Mutating an antibody Fv against a bacterial nucleotidyl transferase domain protein

The target is a bacterial polymerase nucleotidyl transferase domain-containing protein: MKRIVLHNDTSHQLTKTTLINFLQSNKEYFKYKYGVIRIGLFGSFAKNKYTSTSDIDLIIMMENEKKNIHNYLAFKKELEHILKRKVDIGFEHTIKKSVKDEILKDIIYV

The starting design pairs heavy and light variable domains: VH: EVQLVESGGGLMRPGGSLKLSCAASGFTISDYDMSWVRQTPEKRLEWVAYIQAILGLKYYADTEKGRFTISRDNAKNTLYLQLSSLKIEDTAMYYCVRGVEYALFKLYWGQGTSVTVSS VL: DIKMTQSPSSMYASLGERVTFTCKASQDVYIAVSWFQQRPGKSPKTLIYRTNFLDDGVPSRFSGSGSGQDYSLTISSLEYEDMGVYFCLQDLKFPWTFGGGTKLELK

Numbering is sequential along each chain, and residues not marked heavy or light are the target's. The heavy CDRs lie along the helical stretch from Ile69 to His81, where heavy Tyr102 packs on Leu73 and Lys77. The light CDRs cover Asn26 to Lys33 and part of the N-terminal loop, with salt bridges from light Arg50 to Glu78 and light Asp91 to Lys33.

All structures and binding effects here are computed estimates, untested by experiment. Each step is compared with the template, the best design so far.

Step 1. With glycine in place of heavy Leu55 and serine in place of heavy Ala103, predicted binding stays put. Glycine gives up packing on Asn68, Ile69 and His70, while serine keeps Ala74 and adds a hydrogen bond to Tyr34. With new hydrogen bonds to His70 elsewhere, gains may offset losses. The template is unchanged.

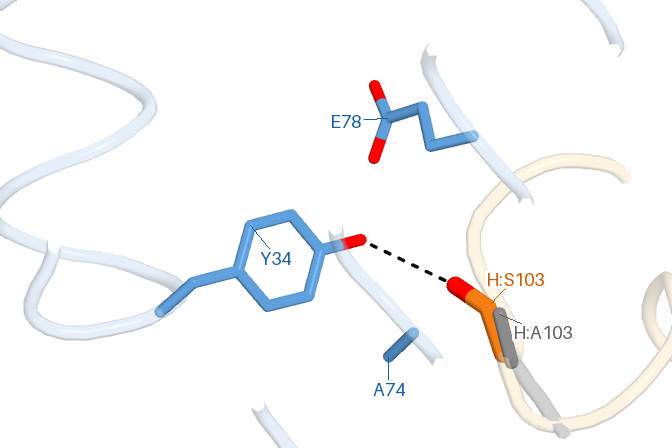
Serine in place of heavy Ala103 near Tyr34 and Ala74, with the old side chain gray, the new one orange and target residues blue. The close-ups each come from a single predicted structure, whose polar contacts are dashed; some don't hold up in repeat predictions, and the text doesn't count them.

Step 2. The variant with threonine in place of both heavy Asp33 and light Ile31 has higher predicted affinity. Heavy position 33 still only grazes His70. Light position 31 moves from Ile4 to Arg3, a polar neighbor that may suit threonine. Hydrogen bonds also rearrange elsewhere, so neither mutation earns sole credit. Both enter the template.

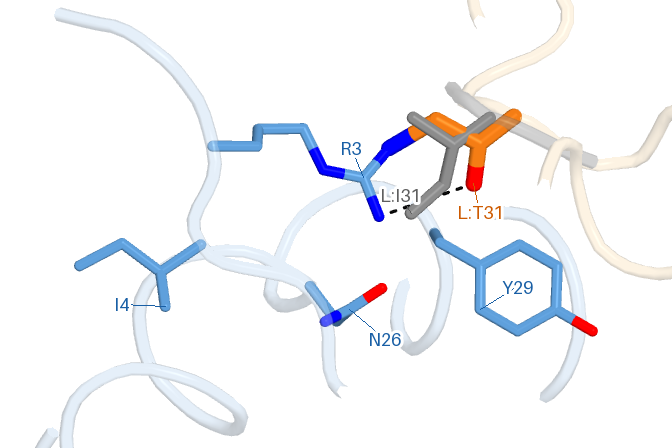
Threonine in place of light Ile31, with Arg3 and Ile4.

Step 3. If aspartate goes in place of heavy Tyr102 and histidine in place of light Tyr30, the Fv is expected to bind worse. Aspartate hydrogen-bonds to His70 and Lys33 but abandons Leu73, Ala74 and Lys77. Histidine hydrogen-bonds to Glu28 but leaves Tyr29. The polar gains apparently cannot repay the lost packing, and neither mutation is kept.

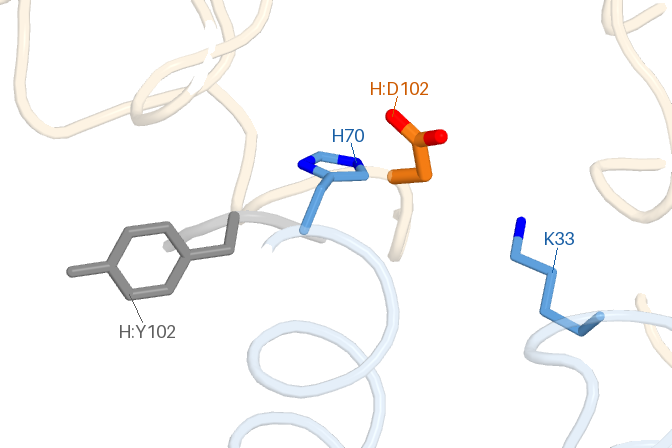
Aspartate in place of heavy Tyr102, with Lys33 and His70, the old binder overlaid on the new pose.

Step 4. Next comes serine in place of both heavy Asp31 and heavy Tyr32, with isoleucine in place of light Thr31. Modeled affinity worsens sharply. Neither heavy position holds a steady contact before or after, and the restored isoleucine trades Arg3 for Tyr29. The contacts do not explain so large a drop. The template stands.

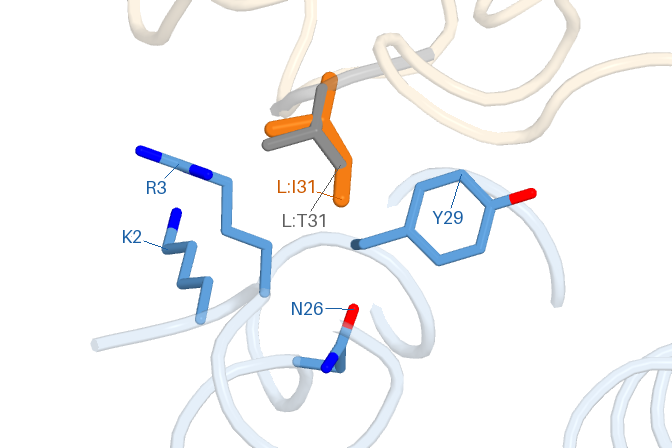
Isoleucine in place of light Thr31, with Arg3 and Tyr29.

Step 5. Here serine in place of heavy Tyr102 lowers predicted binding. Tyrosine spans Leu73, Ala74 and Lys77 and makes a backbone hydrogen bond to His70, whereas serine merely brushes Ala74. This lone mutation suggests that the patch needs a side chain with ample nonpolar surface. Tyrosine stays.

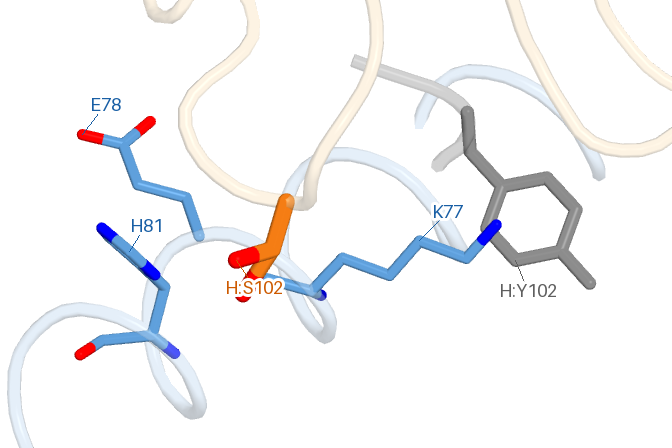
Serine in place of heavy Tyr102, with Lys77, Glu78 and His81, the old binder overlaid on the new pose.

Step 6. Once glycine is in place of heavy Gln52, glutamate in place of light Tyr30 and tyrosine in place of light Leu54, expected affinity is far lower. The old residues touch His70, the Glu28/Tyr29/Tyr32 patch and Asn8, respectively. The variant has no reliable pose, so repulsion between the new glutamate and Glu28 is only a guess. Nothing is kept.

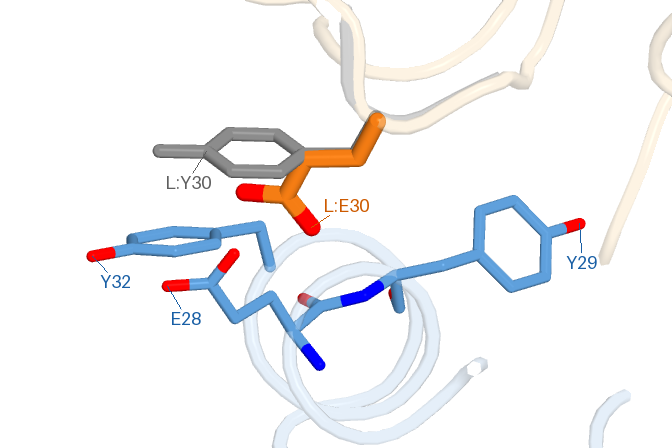
Glutamate in place of light Tyr30, overlaid on the earlier pose beside Glu28, Tyr29 and Tyr32.

Step 7. With alanine in place of light Tyr30, tyrosine in place of light Thr31 and isoleucine in place of light Leu92, predicted binding goes down steeply. Positions 31 and 92 keep their partners, while alanine retains Tyr29 and Tyr32 but loses Glu28. Removing the ring is a plausible, unisolated cause. The template holds.

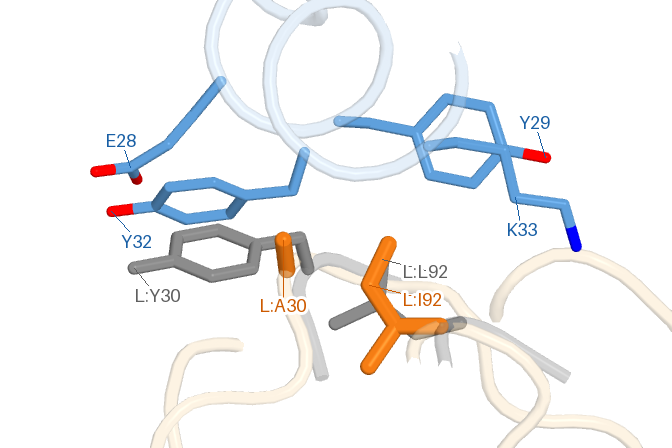
Alanine in place of light Tyr30 and isoleucine in place of light Leu92, with Glu28, Tyr29, Tyr32 and Lys33.

Step 8. The variant with tyrosine in place of heavy Ala103, leucine in place of heavy Phe105 and isoleucine in place of light Tyr30 has much lower computed affinity. All three keep their partners, and tyrosine adds Lys33 and Tyr34. However, light Leu92 loses Lys33 and light Asp28 nears the like-charged Glu28. Crowding or lost aromatic surface may contribute. None carries forward.

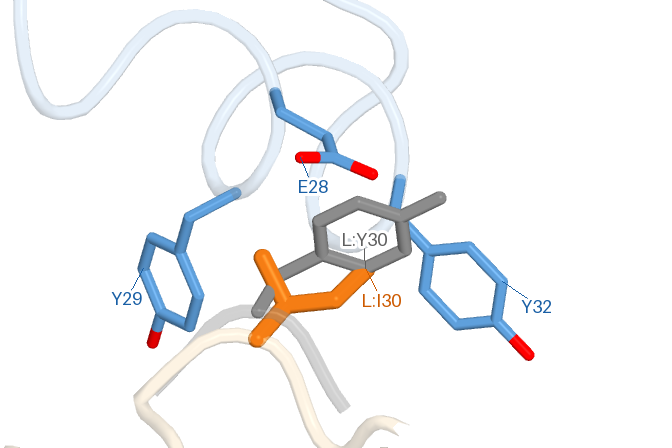
Isoleucine in place of light Tyr30, with Glu28, Tyr29 and Tyr32.

Step 9. If asparagine goes in place of heavy Glu101, isoleucine in place of heavy Tyr102 and lysine in place of light Tyr30, the Fv is predicted to bind far worse. The mutations remove a salt bridge to Lys77 and a packing ring from each chain. No trustworthy pose emerges to apportion the loss, and the template remains.

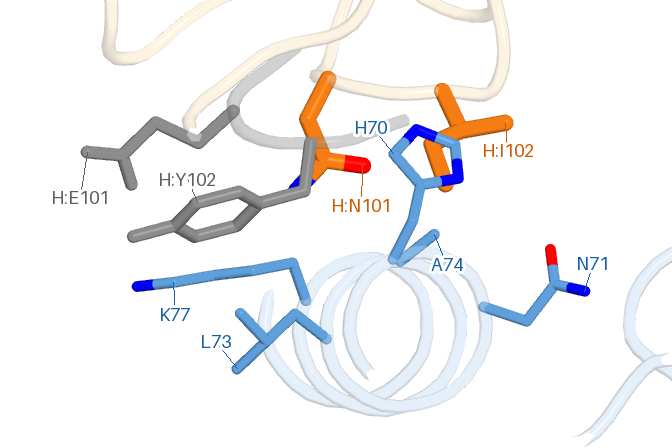
Asparagine in place of heavy Glu101 and isoleucine in place of heavy Tyr102, overlaid on the earlier pose near Leu73, Ala74 and Lys77.

Step 10. Next is phenylalanine in place of light Arg50, and modeled affinity worsens greatly. Despite lying near the like-charged Arg3, arginine hydrogen-bonds to Asn26, packs on Tyr29 and pairs with Glu78. Phenylalanine can supply neither polar interaction, which probably explains why the model finds no dependable pose. Arginine stays.

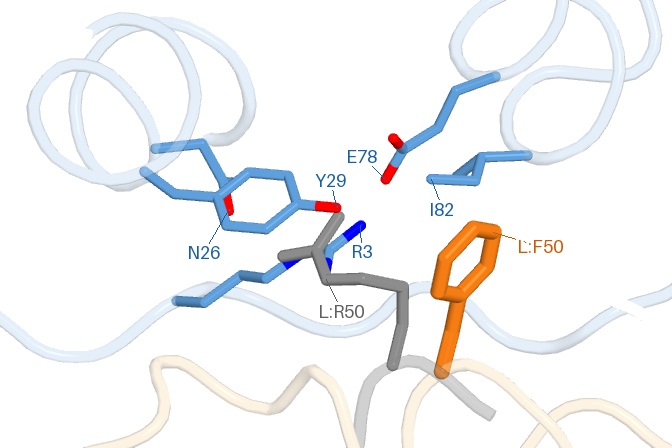
Phenylalanine in place of light Arg50, with Arg3, Asn26, Tyr29 and Glu78.

Step 11. Here leucine in place of heavy Tyr102, tryptophan in place of light Tyr30 and glutamate in place of light Asp91 lower predicted binding markedly. Leucine and tryptophan preserve the packing partners, though the backbone hydrogen bond to His70 goes. Glutamate keeps the charge but loses the salt bridge and backbone hydrogen bond to Lys33, suggesting that length matters there. All are dropped.

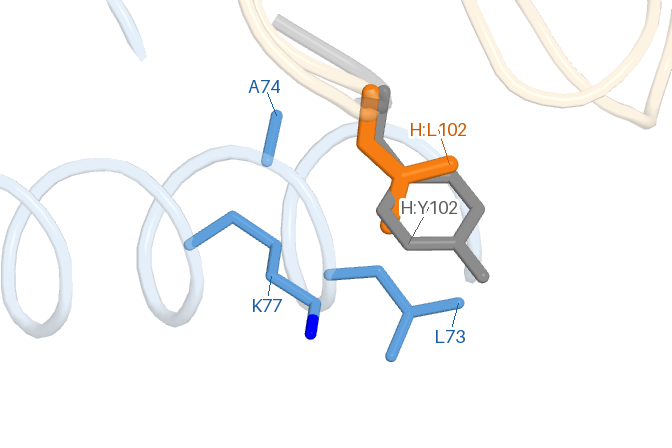
Leucine in place of heavy Tyr102, with Leu73, Ala74 and Lys77.

Step 12. Once phenylalanine is in place of heavy Ile29, expected affinity is higher. Neither residue steadily touches the target, so the effect is presumably indirect, perhaps through better support of CDR-H1. Heavy Leu55 gains packing on Asn68 and His70, while heavy Glu101 loses its salt bridge to Lys77 and heavy Tyr102 its hydrogen bond to His70. Phenylalanine joins the template.

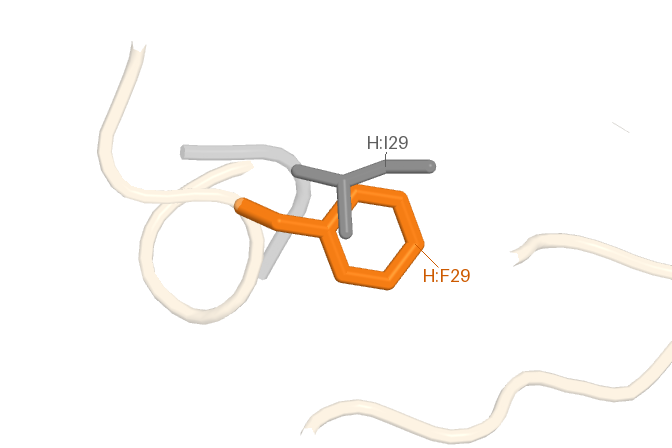
Phenylalanine in place of heavy Ile29, with no target residue close enough to draw.

Step 13. With asparagine in place of light Arg50 and leucine in place of light Phe53, predicted binding goes far down. No credible pose remains. Asparagine is polar but lacks arginine's reach and its charge for Glu78, which fits step 10. Losing the ring against His7 and Ile82 may also matter. The template is retained.

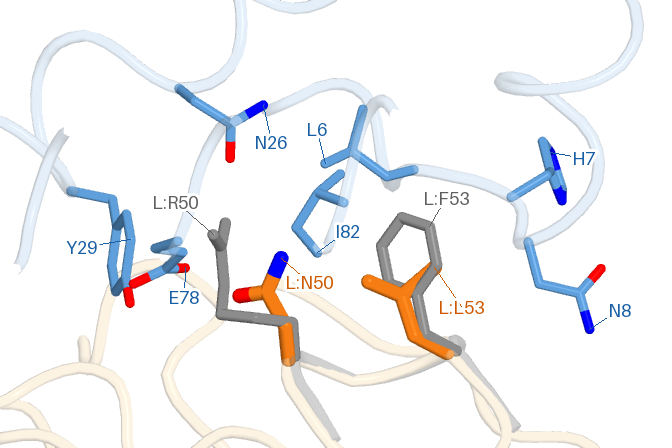
Asparagine in place of light Arg50 and leucine in place of light Phe53, overlaid on the earlier pose near His7, Asn26, Glu78 and Ile82.

Step 14. The variant with alanine in place of light Thr51, isoleucine in place of light Leu92 and tyrosine in place of light Trp96 has higher predicted affinity. Isoleucine keeps Tyr29 and Tyr32 and adds Lys33. Positions 51 and 96, previously without steady contacts, now graze Arg3 and Lys33, respectively. A snugger fit around Lys33 may help, though no mutation is isolated. All three enter the template.

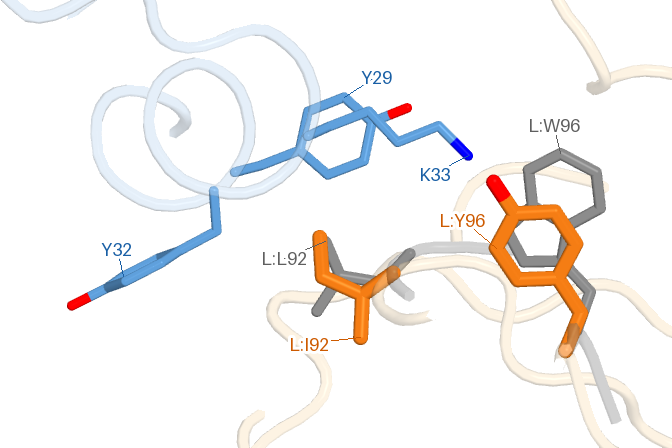
Isoleucine in place of light Leu92 and tyrosine in place of light Trp96, with Tyr29, Tyr32 and Lys33.

Step 15. If lysine goes in place of heavy Tyr102, methionine in place of light Ala51 and asparagine in place of light Leu54, the Fv is expected to bind much worse. The pose shifts, and lysine leaves the helix to skim Lys105 and Ile107, possibly repelled by Lys77. The light positions lose their faint contacts with Arg3 and Asn8. None is kept.

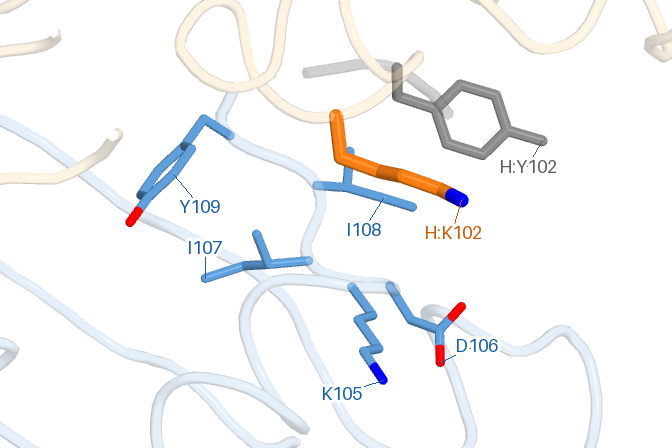
Lysine in place of heavy Tyr102, with Lys105 and Ile107, the old binder overlaid on the new pose.

Step 16. Next comes glycine in place of both heavy Leu55 and heavy Ala103, with aspartate in place of heavy Glu101. Modeled affinity worsens. Aspartate still packs on Lys77, but position 55 releases Asn68, Ile69 and His70, and position 103 hardly reaches Ala74. Unlike in step 1, no new hydrogen bond offsets the lost packing, which may explain the difference. The template stands.

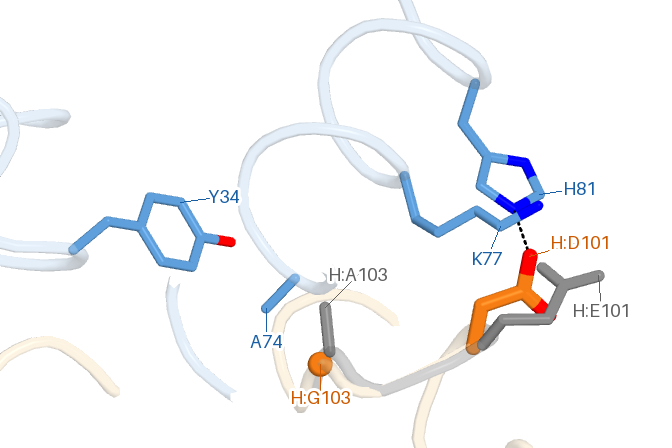
Aspartate in place of heavy Glu101 and glycine in place of heavy Ala103, with Ala74 and Lys77.

The best design is the template from step 14, carrying heavy Phe29 and Thr33 and light Thr31, Ala51, Ile92 and Tyr96. It has a confidently modeled interface and is predicted to bind far better than the start: VH: EVQLVESGGGLMRPGGSLKLSCAASGFTFSDYTMSWVRQTPEKRLEWVAYIQAILGLKYYADTEKGRFTISRDNAKNTLYLQLSSLKIEDTAMYYCVRGVEYALFKLYWGQGTSVTVSS VL: DIKMTQSPSSMYASLGERVTFTCKASQDVYTAVSWFQQRPGKSPKTLIYRANFLDDGVPSRFSGSGSGQDYSLTISSLEYEDMGVYFCLQDIKFPYTFGGGTKLELK

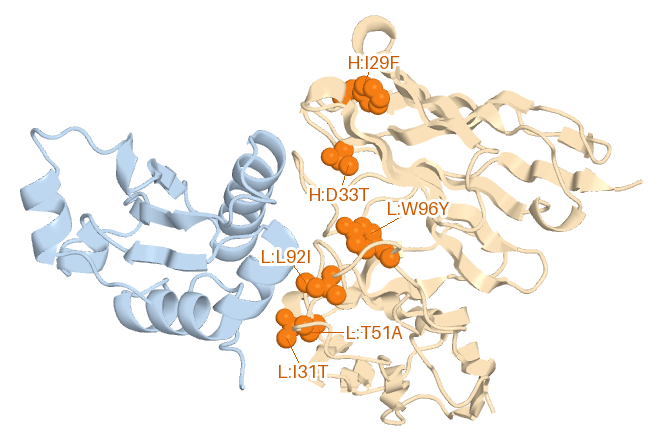
The final complex, with the target pale blue, the binder pale orange and side chains that differ from the start as orange spheres.

The predictions favor a long, positive hydrogen-bond donor at light 50, arginine, to reach Asn26 and Glu78, and a broad ring at heavy 102, tyrosine, over Leu73, Ala74 and Lys77. Single mutations support both choices. Grouped mutations suggest, less firmly, keeping light Tyr30 against Glu28, Tyr29 and Tyr32, the short acid light Asp91 at Lys33, and heavy Phe105 against Glu78 and His81. The best design adds nonpolar packing from light Ile92 and heavy Leu55, keeps heavy 103 small, and benefits from heavy Phe29 outside the interface.

The models argue against neutralizing light 50, making heavy 102 small or charged, and trading broad packing for scattered hydrogen bonds. Matching the old charge or touching the same target residues does not guarantee that predicted affinity will hold.